Editing a nanobody against a RidA family protein

The target is a RidA family protein from Flavobacterium sp.: MSNRKFITTGVNIPKTSAPISQAVVAGNYCHISGQISVDSEGKFIDGTIEEQTELAFNNLLAVLKKTGFSINEIVFIDIAFTNLKDLEFVNPYFDSLFEVARKPARTIYQAAALPAGAKIKVMAIAIKDNI

The starting binder is a nanobody, numbered sequentially along its chain: EVQLVESGGGLVQAGGSLRLSCAASGRSISRYFMGWFRQAPGKERTFVARIIVTVGWTYYADSVKGRFTISRDNAKNTVYLQMNSLKPEDTAIYYCAAKSFFSRSRGYEYWGQGTQVTVSS

Computed backbone of the complex, before any changes:
């Protein structure tokens, strides 16, 4: 009795050799795997915090689009940094990404390291609106 | 930095359609949140639609959902607003706007001069 959908491929979804799904949809819940600054072939693209943030979030939103959930249905975002001072550069982007009345819950932390030496990694949980 | 020029406005009967264009120069539209706003006579400028160009995510004011469509053509560096089922309430000056992804500004930073849309009964 599996009511789950596993998203591994799709248009603009980064390829990965990691043993994961890019997203799992379970009922009206959607969990999106952590995204870093990689291109569509899964190659890490180094750069400034702004450049890495843009690509990591583009990857997150591309995966979300494949799931059929909308950006307004994101309820939780986890952001890991390797340097917490980078939060001040990311907050304006984050603020602009979501509608004022539907900004998600969020946790922020500094990790000792992130895959490929990334400066930022982002994941999301979305819940389908049923009203 | 980026310059925006709207076109495609005009007079149209209620129930009709218009397509607005926003031609950008100086910078790629892929570097911005791109949006359309409108200002009716004597009213505040209000949000209509926006798009995150690279991923194609679109956002609409409730008053235009299902009737208006924002889109882009990266090769022409142009954003469009297709307006269908137009109502007299849609009469306004329509502005194209751009906001840099990492700007600390609360509002949009770059604006076109606007194009008039008039919907007659």
């Amino acid at each position: 009795m599996s009511n789950r959908k596993f998203i591994t491929t799709g248009v603009n979804i980064p390829k990965t050799s990691a043993p994961i799904s890019q997203a799992v949809v379970a009922g009206n819940y959607c969990h999106i795997s952590g995204q870093i600054s990689v291109d569509s072939e899964g190659k890490f693209i180094d750069g400034t915090i702004e450049e890495q943030t843009e690509l990591a979030f583009n990857n997150l939103l591309a995966v979300l689009k494949k799931t059929g959930f909308s950006i307004n249905e994101i309820v939780f975002i986890d952001i890991a940094f390797t340097n917490l001072k980078d939060l001040e550069f990311v907050n304006p982007y984050f603020d602009s990404l979501f509608e004022v009345a539907r900004k998600p819950a969020r946790t922020i932390y500094q990790a000792a390291a992130l895959p490929a030496g990334a400066k930022i990694k982002v994941m999301a949980i979305a819940i389908k609106d049923n009203i | 930095e980026v310059q925006l020029v709207e076109s495609g406005g005009g007079l149209v009967q209620a129930g009709g359609s218009l397509r607005l264009s926003c031609a950008a120069s100086g910078r790629s539209i892929s570097r911005y949140f791109m949006g359309w706003f409108r200002q009716a006579p004597g009213k505040e400028r209000t949000f209509v639609a926006r798009i995150i160009v690279t991923v194609g995510w679109t956002y609409y004011a409730d008053s235009v959902k299902g009737r208006f469509t924002i889109s882009r053509d990266n090769a022409k560096n142009t954003v469009y607003l297709q307006m269908n089922s137009l109502k007299p309430e849609d009469t306004a000056i329509y502005y194209c706007a751009a906001k840099s992804f990492f700007s600390r500004s609360r509002g949009y930073e770059y604006w076109g001069q606007g194009t008039q849309v008039t919907v007659s009964s």

Every structure and every change in binding described here is a prediction, not a measurement.

Step 1. With R31G/F102L, the binder is predicted to grip the target far worse. In the starting design, Arg31 in CDR1 forms a salt bridge with the target's Glu54, while Phe102 in CDR3 lies against the target's Glu50, Thr53, Glu54 and Tyr93. The variant has no reliable modelled pose. Losing the charge or losing the ring could each be responsible. The starting design remains the incumbent, the best so far.

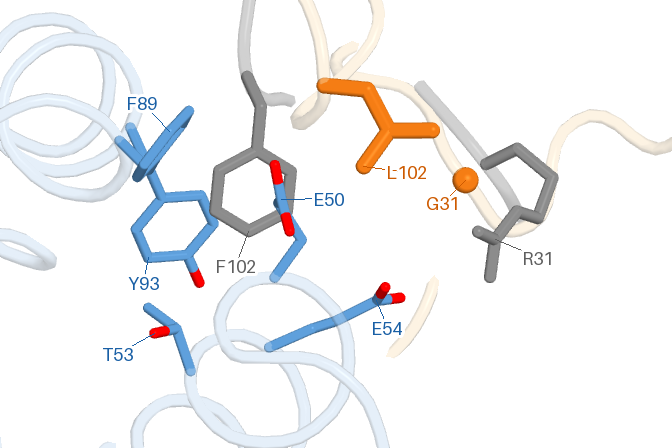
F102L/R31G laid onto the earlier pose near target Glu50, Thr53, Glu54 and Tyr93, with old side chains gray, new ones orange and target residues blue. The close-ups each come from a single predicted structure, whose polar contacts are dashed; some don't hold up in repeat predictions, and the text doesn't count them.

Step 2. With R31N/V55D, the computed association with the target deteriorates sharply. Asparagine cannot form Arg31's salt bridge, and aspartate brings a charge to CDR2, where Val55 rests against the target's Asn58 and Leu61. Either could be costly, but the variant cannot be placed with confidence, and both edits are dropped.

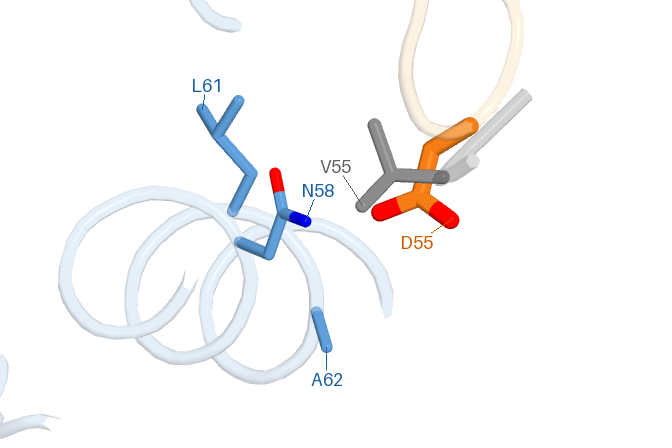
V55D beside the target's Asn58, Leu61 and Ala62.

Step 3. Grafting F101Y onto the incumbent leaves its predicted grip about the same. Tyr101 in CDR3 touches the target's Glu54 and Tyr93 just as phenylalanine does. The added hydroxyl seems to be tolerated without contributing anything, so the incumbent stays.

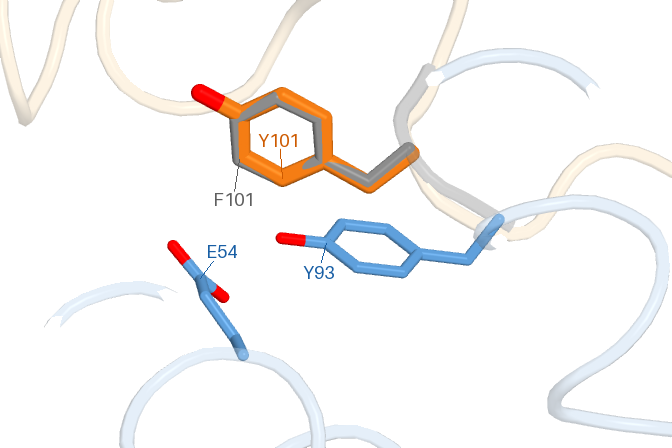
F101Y beside the target's Glu54 and Tyr93.

Step 4. Under S103G/R104D, predicted affinity moves steeply downward. In the incumbent's CDR3, Ser103 only grazes the target's Pro92, and Arg104 forms a salt bridge with the target's Glu88. Aspartate would set one negative charge near another, and glycine may loosen the loop. With no dependable pose for the variant, these remain guesses. Neither edit is kept.

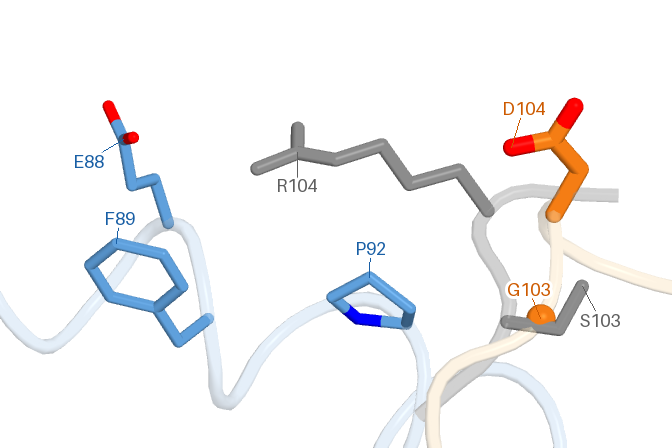
R104D/S103G laid onto the earlier pose near the target's Glu88, Phe89 and Pro92.

Step 5. With F102V, the binder is expected to grip far worse, and it no longer settles into a credible pose. This edit stands alone, so the loss belongs to position 102. Valine is hydrophobic, but probably too short to cover the target surface from Glu50 and Thr53 to Tyr93 as the flat ring does. Phe102 stays.

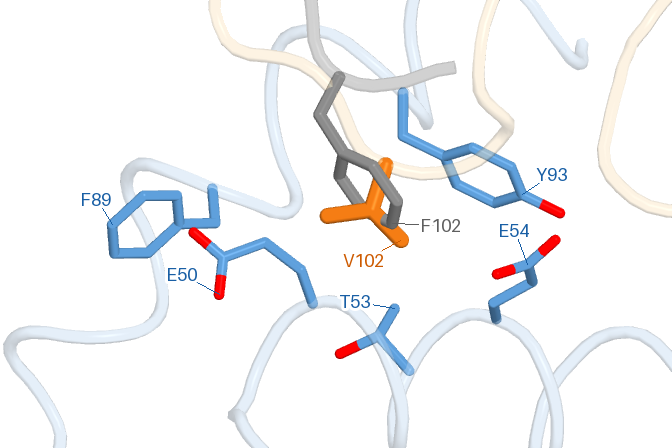
F102V among the target's Glu50, Thr53, Glu54, Phe89 and Tyr93.

Step 6. With F101L, the modelled association improves. Leu101 keeps the contacts with the target's Glu54 and Tyr93, while the binder's Val55 slips away from the target's Leu61. The contacts do not explain the gain. Since tyrosine only matches phenylalanine here, one inference is that this spot needs no ring and fits a smaller, more flexible side chain better. This variant becomes the incumbent.

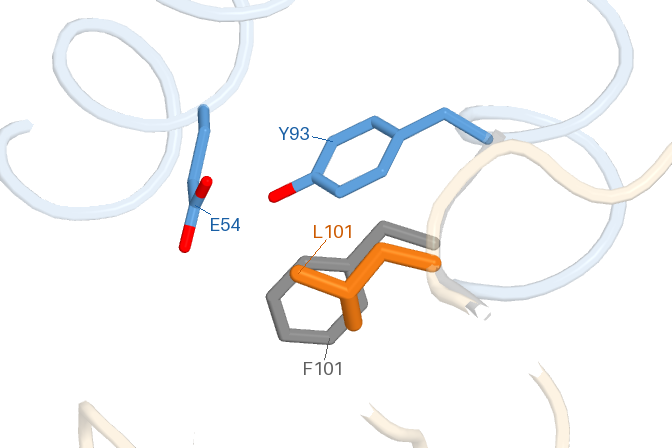
F101L beside the target's Glu54 and Tyr93.

Step 7. Grafting G56P/R104I onto the incumbent greatly loosens its predicted grip. Arg104, which by now hydrogen-bonds to the backbone of the target's Glu88, gives way to an isoleucine that keeps only the contact with the target's Pro92. In CDR2, Gly56 merely brushes the target's Lys65, whereas Pro56 makes a backbone hydrogen bond to it. The binder's Val55 loses its own bond to Lys65, though it regains contact with the target's Leu61. The missing arginine bond or a stiffened CDR2 may be the cause, and both edits are discarded.

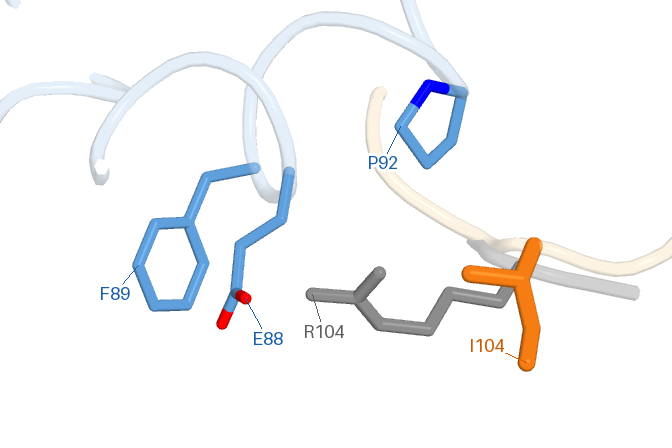
R104I beside the target's Glu88, Phe89 and Pro92.

Step 8. Under T54G/W57F, predicted affinity moves upward. Both edits are in CDR2. Gly54 gives up threonine's hydrogen bond to the target's Asn58, while Phe57 covers the same target residues as the tryptophan: Leu61, Leu64, Lys65, Ser70 and Ile71. Nearby, the binder's Ile52 now reaches the target's Leu97, and Val55 returns to the target's Leu61. Less bulk may let the loop sit closer to this hydrophobic patch, although neither edit can be credited alone. Both are carried forward.

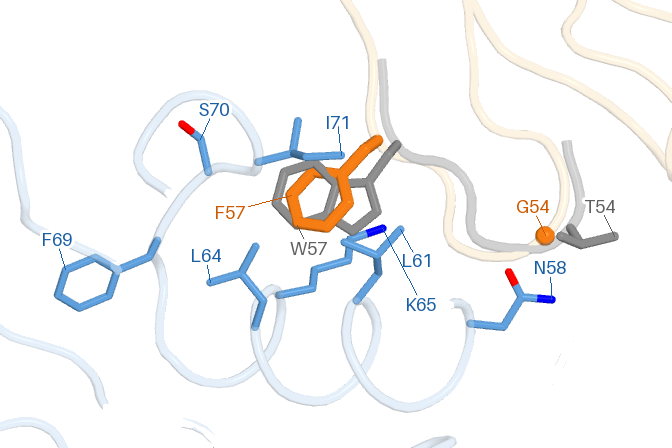
W57F/T54G near the target's Asn58, Leu61, Leu64, Lys65, Ser70 and Ile71.

Step 9. With S30A/V55A, the binder is predicted to grip worse. Ser30 in CDR1 has only a faint contact with the target's Glu54, which alanine loses. Val55 touches the target's Asn58, Leu61 and Ala62 and makes a backbone hydrogen bond to its Lys65, but Ala55 keeps only Asn58. The binder's Ile52 also leaves the target's Leu97, and its Phe57 trades Leu64 and Ser70 for Ala62. Arg104 regains its salt bridge, evidently without making up the difference. Valine's lost packing is the likelier cause, and the incumbent stands.

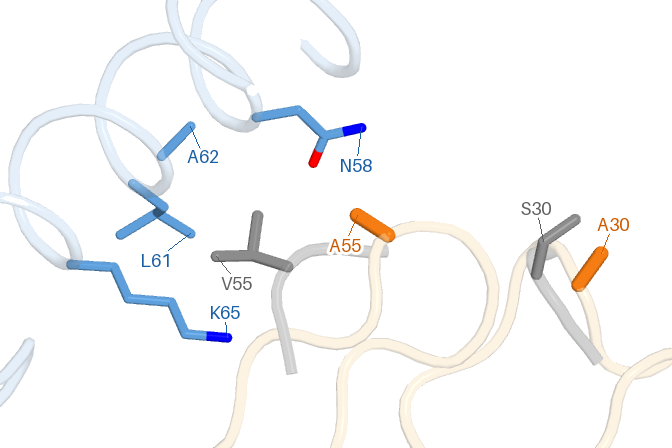
V55A/S30A, with the target's Asn58, Leu61, Ala62 and Lys65.

Step 10. With F102Y, the computed association deteriorates badly, leaving no trustworthy pose. The only addition is a hydroxyl, which may crowd the site or be buried without a partner near the target's Glu50, Thr53, Glu54 and Tyr93. Together with the valine result, this suggests a close fit for phenylalanine, which is retained.

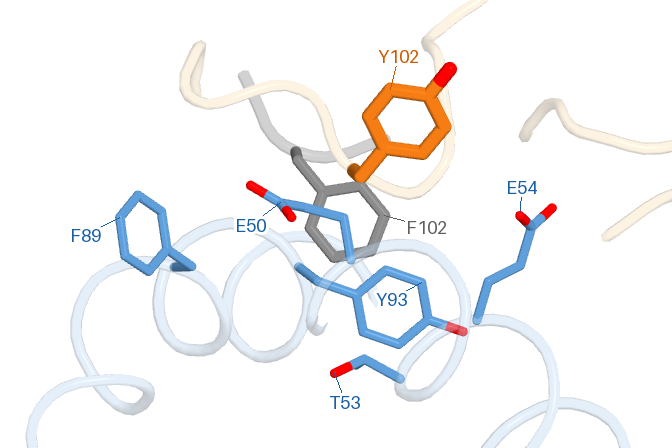
F102Y among the target's Glu50, Thr53, Glu54, Phe89 and Tyr93.

Step 11. Grafting I52V/V53G onto the incumbent improves its predicted grip. In CDR2, Val52 keeps isoleucine's contact with the target's Leu97. Val53 has no consistent partner, whereas Gly53 lightly touches the target's Asn58 and Leu61. The binder's Gly54 gains a backbone hydrogen bond to Asn58, its Tyr59 gains contact with the target's Phe98, and its Arg50 shifts a hydrogen bond from the backbone of Leu97 to that of Phe98. The pair seems to let CDR2 settle against the target's helix, and both edits join the incumbent.

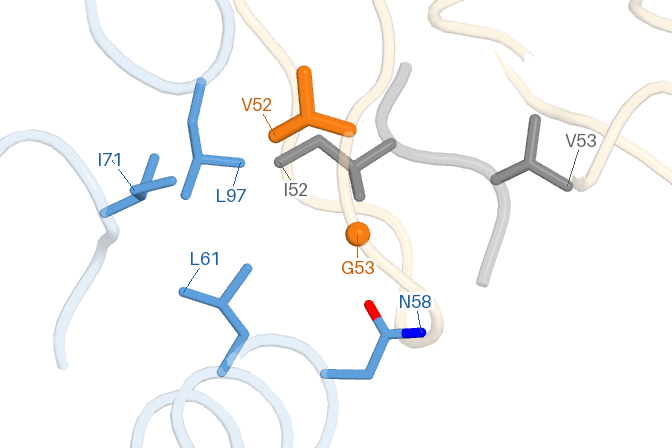
I52V/V53G near the target's Asn58, Leu61, Ile71 and Leu97.

Step 12. Under S103Y, predicted affinity falls a long way, and the model cannot place the binder with confidence. Ser103 only skims the target's Pro92, so its contacts do not account for the loss. A large ring may not fit here, or may disturb the loop that presents Phe102 and Arg104. Serine stays.

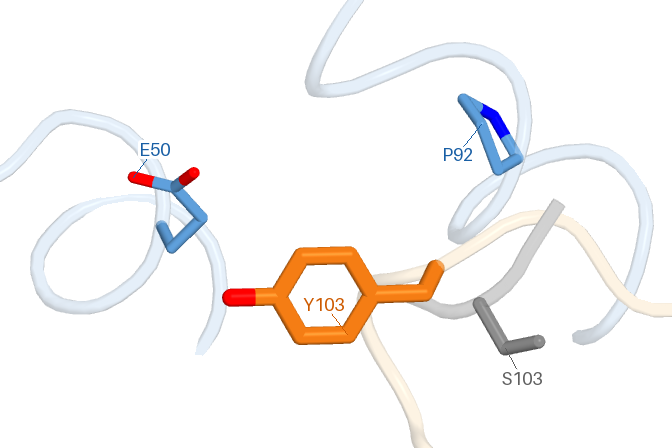
S103Y near the target's Glu50 and Pro92.

Step 13. With F33T/F102P, the binder is expected to grip far worse. Phe33 in CDR1 sits against the target's Tyr93, Ser96 and Leu97, so the pair removes a ring from each of the two loops that meet at Tyr93. Proline also constrains the CDR3 backbone. No convincing pose emerges, and given how sensitive position 102 is, the result says little about Thr33 itself. The incumbent is unchanged.

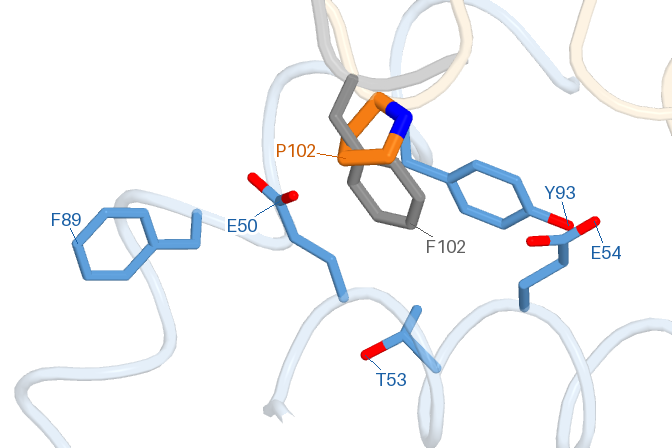
F102P laid onto the earlier pose near the target's Glu50, Thr53, Glu54 and Tyr93.

Step 14. With G53L/G54S, the modelled association deteriorates. Leu53 loses glycine's light touch on the target's Asn58 and Leu61 and finds no lasting partner. Ser54 only grazes Asn58, without the backbone hydrogen bond that Gly54 makes. Side chains on this turn may hinder its close approach to the helix, so both glycines stay.

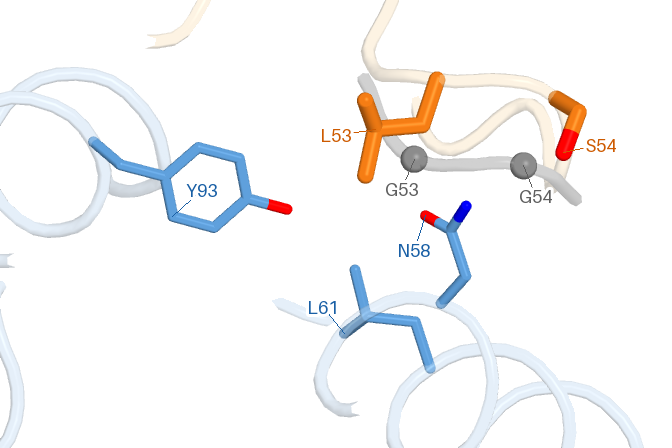
G54S/G53L near the target's Asn58, Leu61 and Tyr93.

Step 15. Grafting G53Y/R104K onto the incumbent loosens its predicted grip. Tyr53 does reach the target, lying against Glu54 and Tyr93 and hydrogen-bonding to the backbone of the first and to the second. The binder's Arg50 also regains its bond to the backbone of the target's Leu97. But Val52 loses Leu97, Gly54 loses its bond to Asn58, and Leu101 loses Tyr93. Lys104 still touches the target's Pro92, without arginine's bond to Glu88. The tyrosine may gain its contacts at its neighbours' expense, though the lysine could equally be the cause. Neither is kept.

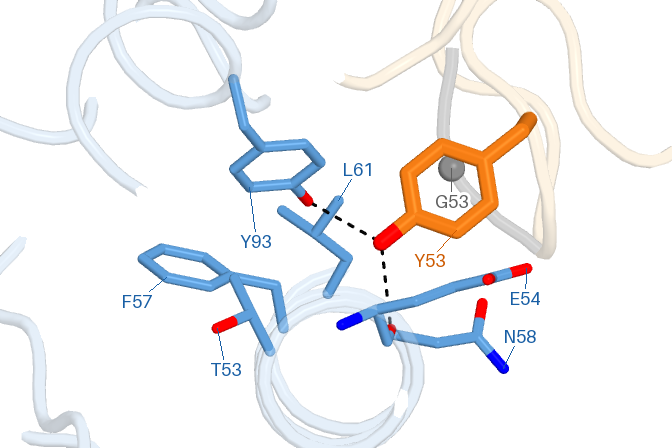
G53Y among the target's Thr53, Glu54, Phe57, Asn58, Leu61 and Tyr93.

Step 16. Under S30G/F33R, predicted affinity drops heavily, with no reliable pose. Ser30 offers only its faint contact with the target's Glu54, while Phe33 covers the target's Tyr93, Ser96 and Leu97. A charged side chain on that largely hydrophobic surface is the more plausible problem, though glycine may also unsettle CDR1. Both edits are dropped.

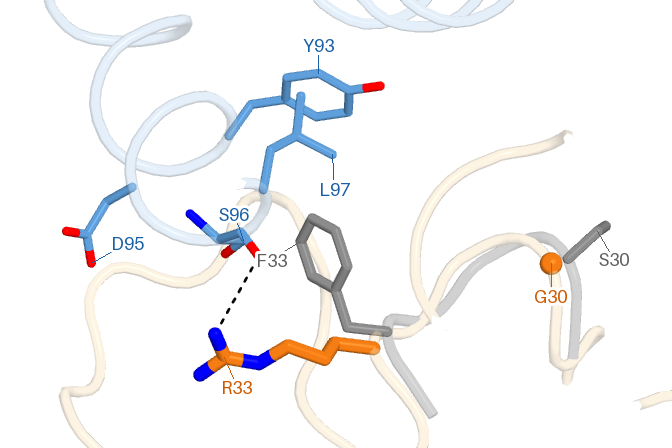
F33R/S30G, with the target's Tyr93, Asp95, Ser96 and Leu97.

The best design overall is the incumbent from step 11. It carries I52V/V53G/T54G/W57F/F101L, has a confidently modelled interface, and is predicted to bind far better than the start.

Its sequence is: EVQLVESGGGLVQAGGSLRLSCAASGRSISRYFMGWFRQAPGKERTFVARIVGGVGFTYYADSVKGRFTISRDNAKNTVYLQMNSLKPEDTAIYYCAAKSLFSRSRGYEYWGQGTQVTVSS

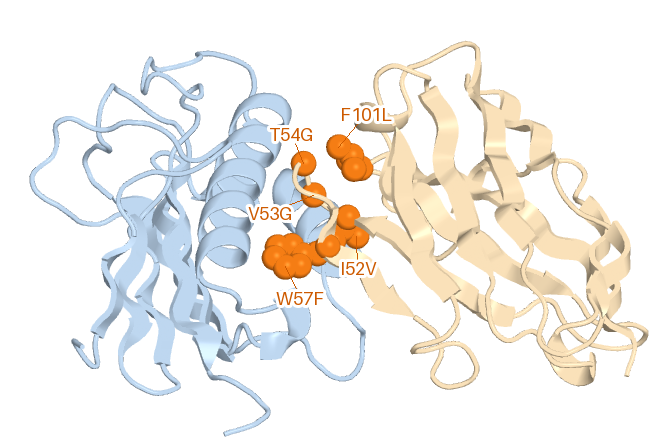
The whole final complex, with the target pale blue, the binder pale orange and side chains that differ from the start as orange spheres.

What does this target want from a binder? Around its Glu54 and Tyr93, the predictions favor phenylalanine at binder position 102, where both valine and tyrosine are very costly, and leucine over an aromatic ring at 101. They also favor keeping Phe33 against the target's Tyr93, Ser96 and Leu97, Arg31 paired with its Glu54, and Arg104 beside its Glu88 and Pro92, although these positions change only in paired edits.

Along the target's Asn58 to Ile71 stretch and at its Leu97, the predictions favor a compact CDR2: valines at 52 and 55 and phenylalanine at 57 for hydrophobic contact, with glycines at 53 and 54 to let the backbone approach. The binder's Arg50, Tyr59 and Lys99 add hydrogen bonds to the target's Ser96 to Phe98 segment, but no edit tests them.

The modelled results argue against bulk at 53 or 103, a charge on the hydrophobic contacts at 33 or 55, shrinking Val55, and giving up Arg31 or Arg104. Every edit carried forward makes a side chain smaller, which suggests that a closer fit serves better here than added bulk, provided Phe102 and the other anchors stay in place.